Q: The target is a Bacillus DUF1934 domain-containing protein: MMKNGVPVQIHVHNVIQQGDDQNVIEFWTTGYYSTKDGATYIQYEEEHDFGHVKSLLKWTENELYIMRSGAVKMRQRFIEQQQTISNYETQYGTFRLATLTKSLGISTNQTDNRGTLKVHYDLNIGEEKHVHTLTIEYKEEQS
The starting binder is a nanobody: QVQLVESGGGLVQPGRSLRLSCAASGYNISGGHNAWYRQAPGKQRELVASIDYQILKLYADSVKGRFTISRDNGKNTVYLQMNSLKPEDTAVYYCNVKGGKYWGQGTQVTVSS

The two are predicted to dock like this:
């Protein structure tokens, strides 16, 4: 919970491909932006029918973490061209995720407190493969 | 008021396929958690498949590789494609939404020669 950061507007867009099926998750929200010890942080919250989810994104030049807590719990690490392992806790149980990061693009403007994160990755759960194209944009709130 | 109507059950021979549908009204299934459960006579209800708010699909070990959960947001409907059916798949199948709050009445699947 980071109420000391700069208020930002956040746009989340995620295209998810599984076999022949394609789904798009897209929303706008508000949250907080901050920097500490060479890392950048974005925090936001989501209210869903199944419960409240807090999301914290942390990145450096070469690495991104997406951490979620509340109604679900996840800590997903993205490193370009590498596979990482994480656990995903849900009301249905805890599942092991294998994330293969194909590309990780970070474009920021610190003068204007804005930026774009683009992550293209494969997510495997058992034998099920999901291909994600995730774009997150943030921009300092006006007024 | 939320209504869930399951359909697509029936009597089939082993090795055959069925597709179950769960049509929802009064509740938008997109962006949430959706699941199929089943209950055989004399047994506890068990999770068969789920799709979460991040579109992650999860399956019970007994059905992996044979069953596929999907949803059509335009029709507000959740599906369960059941291939290579076995007598052990005989059960009443229930659709579930909103974290377990809403349940359908169930549809019977019977796999028998």
């Amino acid at each position: 919970m980071m109420k000391n950061g700069v208020p930002v507007q956040i746009h989340v867009h995620n295209v998810i491909q599984q076999g022949d099926d394609q789904n798009v998750i897209e929303f706008w929200t508000t949250g907080y932006y901050s920097t500490k010890d060479g890392a950048t942080y974005i925090q936001y919250e989501e209210e869903h029918d199944f419960g409240h989810v807090k999301s914290l994104l942390k990145w450096t030049e070469n690495e991104l973490y997406i951490m979620r807590s509340g109604a679900v719990k996840m800590r997903q690490r993205f490193i370009e061209q590498q596979q990482t392992i994480s656990n995903y806790e849900t009301q249905y149980g805890t599942f092991r995720l294998a994330t293969l990061t194909k590309s990780l693009g970070i474009s920021t403007n610190q003068t204007d407190n804005r930026g774009t994160l683009k992550v293209h990755y494969d997510l495997n759960i058992g034998e099920e493969k999901h291909v994600h194209t995730l774009t997150i944009e943030y921009k300092e709130e006006q007024s | 008021q939320v209504q869930l109507v399951e359909s697509g059950g029936g009597l089939v021979q082993p090795g055959r396929s069925l597709r179950l549908s769960c049509a929802a009204s009064g509740y938008n299934i997109s962006g949430g958690h959706n699941a199929w459960y089943r209950q055989a006579p004399g047994k506890q209800r068990e999770l068969v498949a789920s799709i979460d708010y991040q579109i992650l699909k999860l399956y019970a070990d007994s059905v992996k590789g044979r069953f596929t959960i999907s949803r059509d947001n335009g029709k507000n409907t959740v599906y369960l494609q059941m291939n290579s059916l076995k007598p052990e798949d005989t059960a009443v199948y229930y659709c579930n939404v909103k974290g377990g709050k809403y349940w359908g009445q169930g549809t019977q699947v019977t796999v028998s020669s």
Where do they meet?

A: Mostly on the target's strands, where Ile16, Ile25, Tyr88, Phe95 and Ile125 lie among polar residues, with loop residues Asp49, Phe50 and Tyr92 alongside. The nanobody's CDR2 supplies most contacts. Numbering is sequential along each chain. All structures and outcomes here come from computer prediction, with nothing measured.

Q: What does I55L/G99A do to the nanobody?

A: Predicted binding is stronger, and this becomes the incumbent, the design to beat. In CDR2, Leu55 keeps the target's Asn23 but leaves Ile16 and Ile25. In CDR3, alanine's methyl lies against target Asp49 and Phe50, which glycine did not reach. The nanobody also shifts, gaining backbone hydrogen bonds to Asn23 and Asp49, so neither mutation earns sole credit.

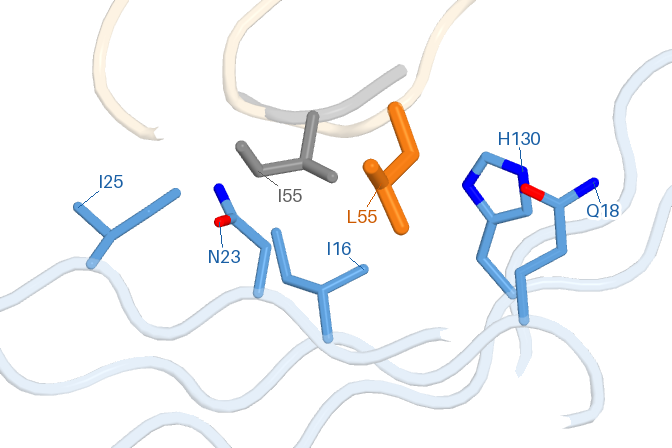
I55L near Ile16, Asn23 and Ile25, with the old side chain gray, the new one orange and target residues blue. Here and below, any dashes link polar atoms that lie close in one sampled model; the description keeps to bonds found in a majority of the models.

Q: And G32K/K57S?

A: Predicted affinity falls. Lys32 in CDR1 gains contact with the target's Asp49, but serine in CDR2 is too short and uncharged to replace Lys57's hydrogen bond to target Gln18 and salt bridge to Glu128. That probably outweighs the gain.

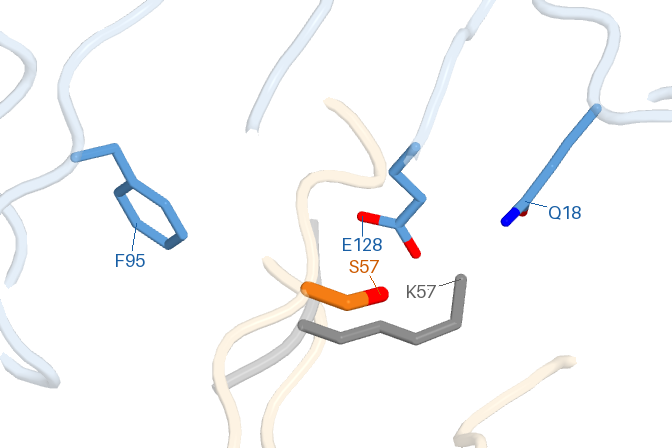
K57S with target Gln18, Phe95 and Glu128.

Q: What about L56I/G100K?

A: It is a poorer predicted binder. Leu56 rests on the target's Tyr88, Phe95 and Ile125; isoleucine, branching nearer the backbone, misses Phe95 as the nanobody moves. Lys100 in CDR3 finds no lasting partner.

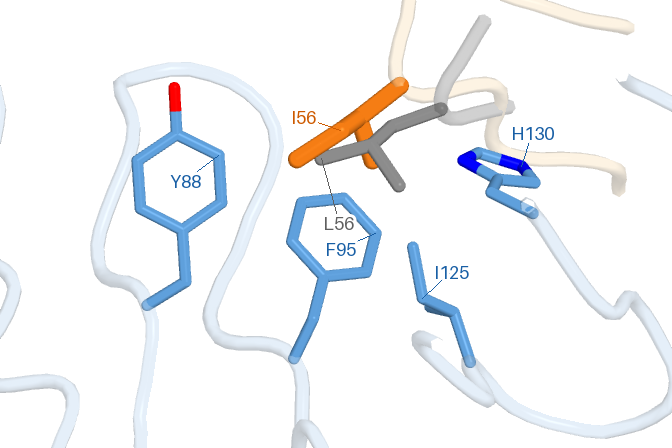
L56I with target Tyr88, Phe95 and Ile125.

Q: How does Y53F/K57N fare?

A: It is a large predicted loss. The incumbent's Tyr53, in CDR2, lies against target Ile25 and His48 and bonds to Asn23 through its backbone. This design removes its hydroxyl along with Lys57's charge. No reliable binding arrangement emerges, so the new contacts are unknown.

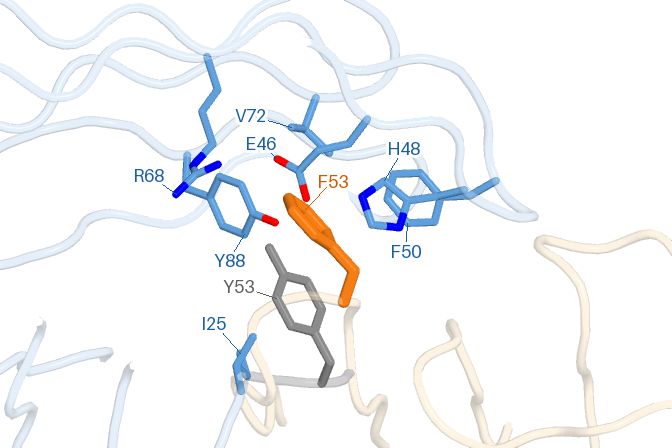
Y53F with target Ile25, His48 and Phe50.

Q: And Y53F/L58T?

A: This is expected to be a much weaker binder. The nanobody repositions, and Phe53 sits by target His48, Phe50 and Val72, giving up Ile25 and the bond to Asn23. In CDR2, Leu58 touches target Tyr92 and Phe95, while the smaller threonine trades Tyr92 for Ile125.

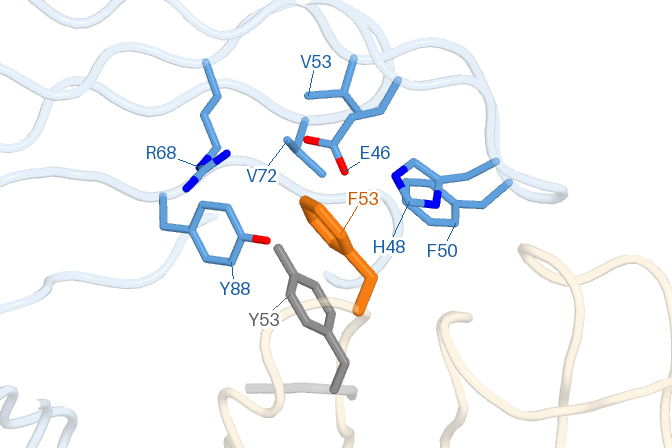
Y53F with target His48, Phe50 and Val72.

Q: What happens with L55S/L56S?

A: Predicted affinity falls sharply, with no dependable placement on the target. Small polar serines presumably cannot replace the leucines' contact with the target's Asn23 and its hydrophobic patch of Tyr88, Phe95 and Ile125.

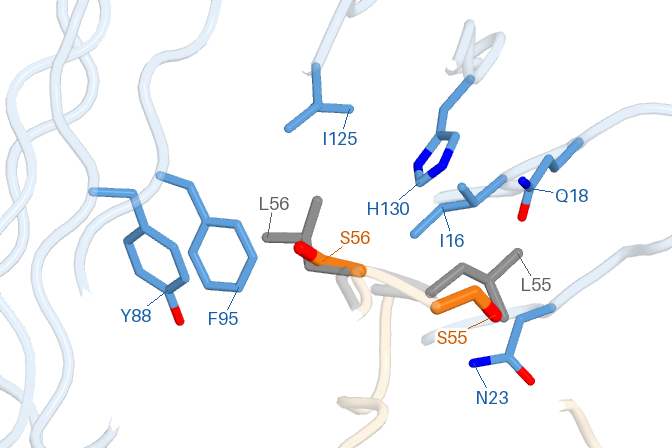
L55S/L56S laid onto the incumbent's pose, with target Asn23, Tyr88, Phe95 and Ile125.

Q: And Y27H/L55N?

A: Predicted binding is weaker. His27 in CDR1 preserves tyrosine's hydrogen bond to target Asp49, and Asn55 still touches target Asn23, so these contacts explain little. Elsewhere, the binder's Ser30 and His33 lose their backbone bonds to Asn23 and Asp49, which may matter more.

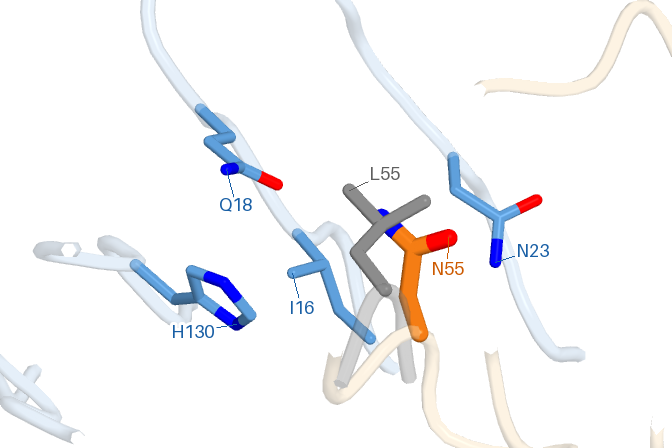
L55N with target Ile16, Gln18 and Asn23.

Q: What does L56M/K98H bring?

A: A predicted gain, making it the incumbent. Flexible Met56 covers the same target residues as leucine, Tyr88, Phe95 and Ile125, perhaps more snugly. His98 in CDR3 stays against target Asp49 without lysine's salt bridge, while the binder's Ala99 gains a backbone bond to that aspartate. Either mutation could be responsible.

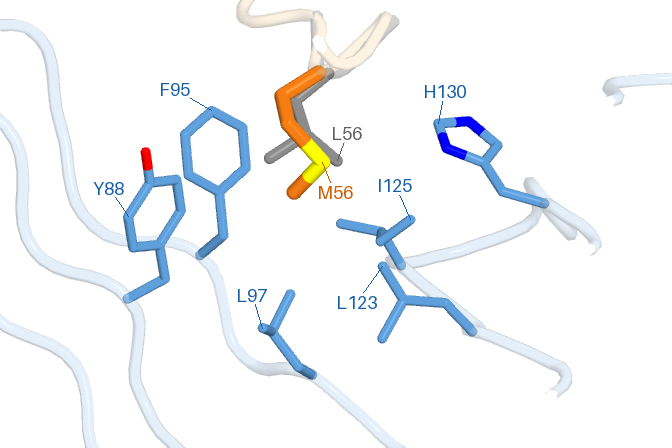
L56M with target Tyr88, Phe95 and Ile125.

Q: How about D52E/A99G?

A: Predicted binding is essentially unchanged, and the incumbent stays. In CDR2, the longer Glu52 hydrogen-bonds to target Tyr88, which aspartate only grazes. Gly99 gives up alanine's bond to target Asp49 and most contact with Phe50. The effects may cancel, though the nanobody also shifts.

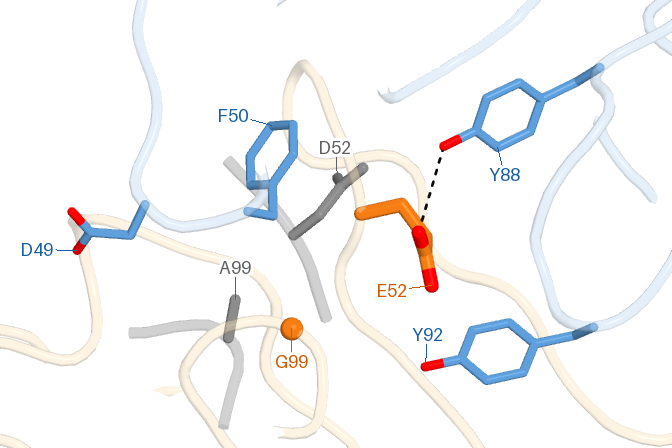
D52E/A99G with target Asp49, Phe50, Tyr88 and Tyr92.

Q: And D52R/Y53F?

A: It is a far poorer predicted binder, with no trustworthy complex to inspect. Arginine brings bulk and opposite charge near target Tyr88, while position 53 loses its hydroxyl near target His48. Their effects cannot be separated.

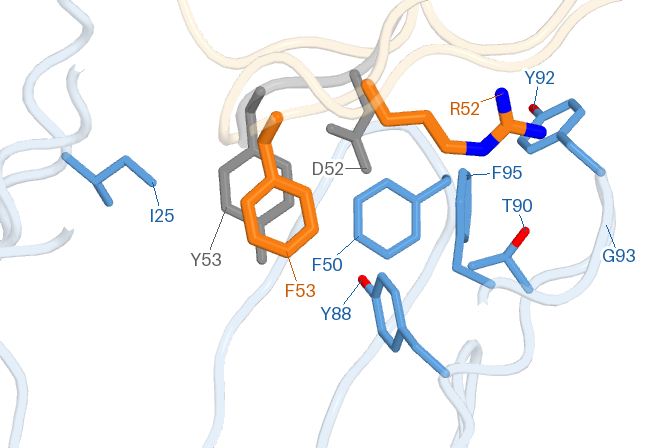
D52R/Y53F laid onto the incumbent's pose, with target Ile25, Phe50, Tyr88 and Tyr92.

Q: What follows from M56I/K57R?

A: A predicted loss. Ile56 keeps methionine's three hydrophobic partners. Arg57 still bonds to target Gln18 but pairs with Asp21 instead of Glu128, and the binder's Ala99 loses its bond to target Asp49. Preserving charge and hydrophobicity seems insufficient when shape changes.

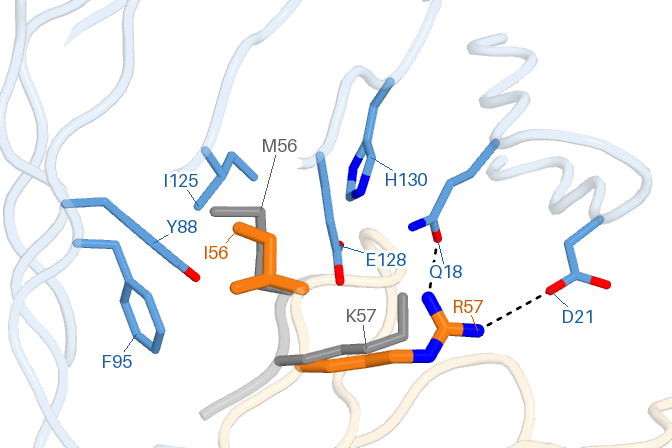
M56I/K57R with target Gln18, Asp21, Tyr88, Phe95 and Glu128.

Q: And K57R/L58F?

A: This is expected to be a weaker binder. Arg57 holds target Gln18 but forms no salt bridge. Phe58 touches target Phe95 without leucine's contact to Tyr92, so the larger ring apparently fits less well. Two backbone bonds to target Asp49 also disappear.

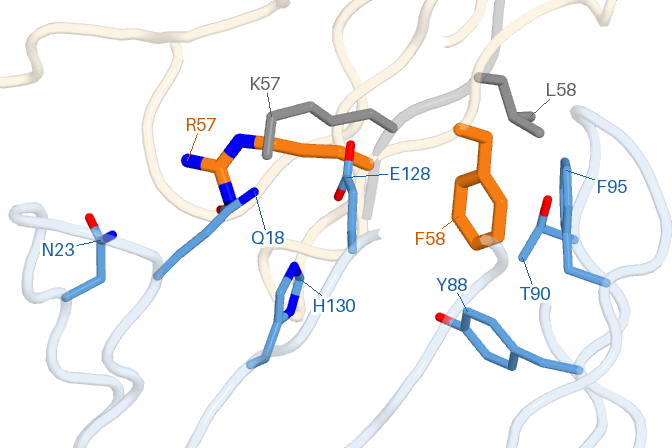
K57R/L58F with target Gln18, Phe95 and Glu128.

Q: What about M56L/L58N?

A: Predicted binding is much weaker. Leu56 keeps target Tyr88 but exchanges Phe95 and Ile125 for Leu123, and polar Asn58 loses target Tyr92. Since an earlier incumbent carries Leu56, asparagine on this hydrophobic surface is the likelier cause.

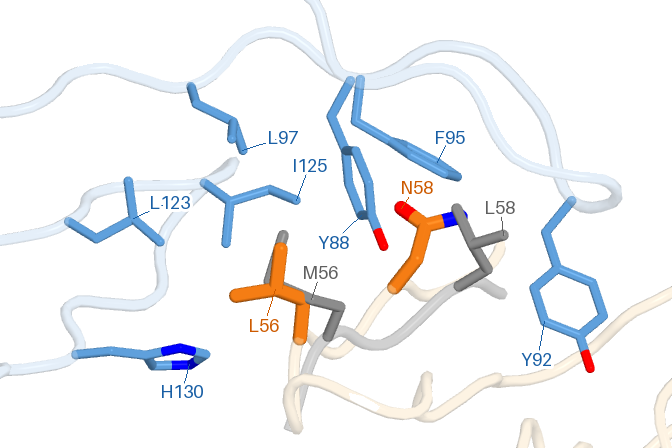
M56L/L58N with target Tyr88, Tyr92, Phe95, Leu123 and Ile125.

Q: And M56L/A99H?

A: Predicted affinity drops steeply, and the binder's position becomes uncertain. Ala99 sits directly against target Asp49 and Phe50, where a histidine ring may not fit, though the return to Leu56 could contribute.

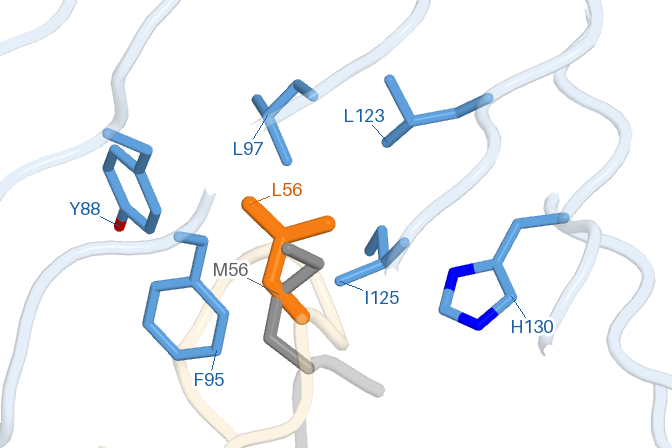
M56L with target Tyr88, Phe95 and Ile125.

Q: How does Y53F/L55I compare?

A: It is a large predicted loss. Ile55 regains target Ile16 and Ile25, but Phe53 leaves Ile25 and the Asn23 bond, settling toward Val72. The binder's Lys57 also loses its salt bridge. Every Phe53 design so far fares much worse in prediction, suggesting a polar tip matters here, though the mutation never appears alone.

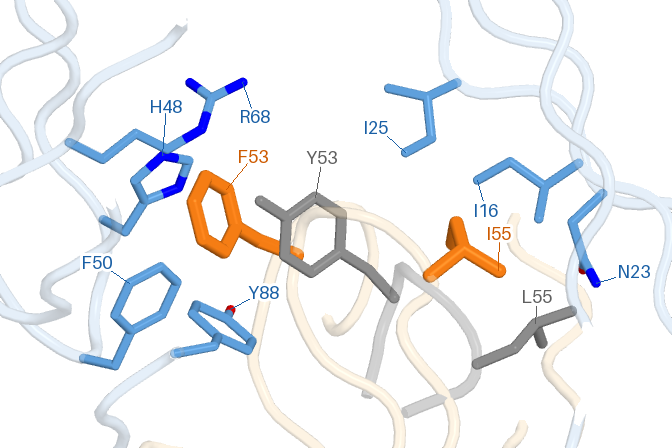
Y53F/L55I with target Ile16, Asn23, Ile25 and His48.

Q: And Y53E/Q54R?

A: Predicted affinity rises greatly, and this becomes the incumbent. Glu53 keeps target Ile25 and the backbone bond to Asn23, and hydrogen-bonds to His48, which tyrosine merely rests against. That fits a preference for a polar tip. Neighbouring Arg54 keeps target Ile16 and swaps glutamine's hydrogen bond to Tyr88 for packing, despite the like charge of target Arg68 nearby. The binder's Asp52 also gains a bond to target Tyr92. The credit belongs to the pair.

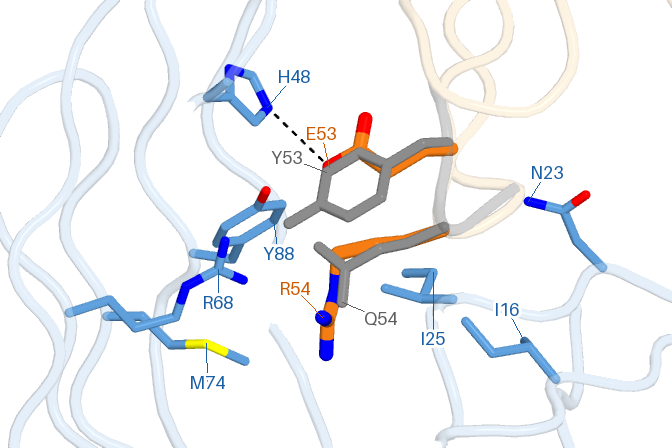
Y53E/Q54R with target Ile16, Asn23, Ile25, His48, Arg68 and Tyr88.

Q: Which design is best overall?

A: That one, carrying Y53E/Q54R/I55L/L56M/K98H/G99A. It is expected to be a much stronger binder than the start, with a confidently modelled interface. Its sequence is: QVQLVESGGGLVQPGRSLRLSCAASGYNISGGHNAWYRQAPGKQRELVASIDERLMKLYADSVKGRFTISRDNGKNTVYLQMNSLKPEDTAVYYCNVHAGKYWGQGTQVTVSS

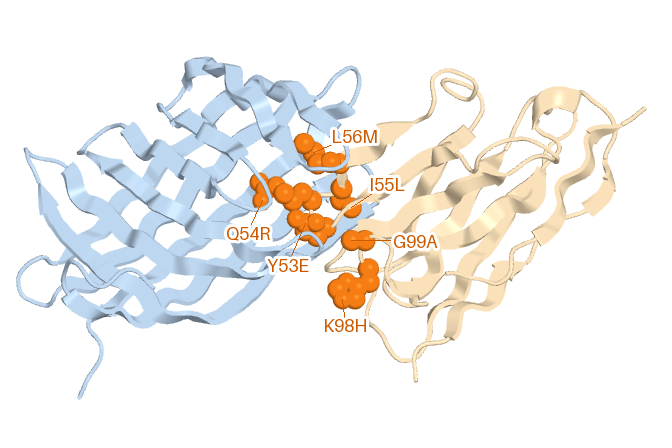
The final complex, with the target pale blue, the binder pale orange and side chains that differ from the start as orange spheres.

Q: What does this target want from a binder?

A: The predictions favor a CDR2 that combines hydrophobic cover with well-placed polar groups, although paired mutations make each preference an inference. Binder Met56 and Leu58 cover the target's Tyr88, Tyr92, Phe95 and Ile125, while Leu55 and the long Arg54 lie against target Ile16. Position 53 favors a polar end near target His48, with glutamate in the best design, and position 57 favors lysine, reaching target Gln18 and Glu128. At the target's Asp49 and Phe50, the favored arrangement is binder His33, His98 and a small residue at 99.

The predictions argue against phenylalanine at binder position 53, small polar residues at 55, 56 or 58, isoleucine at 56, an aromatic ring at 58 or 99, and replacing Lys57, even with arginine.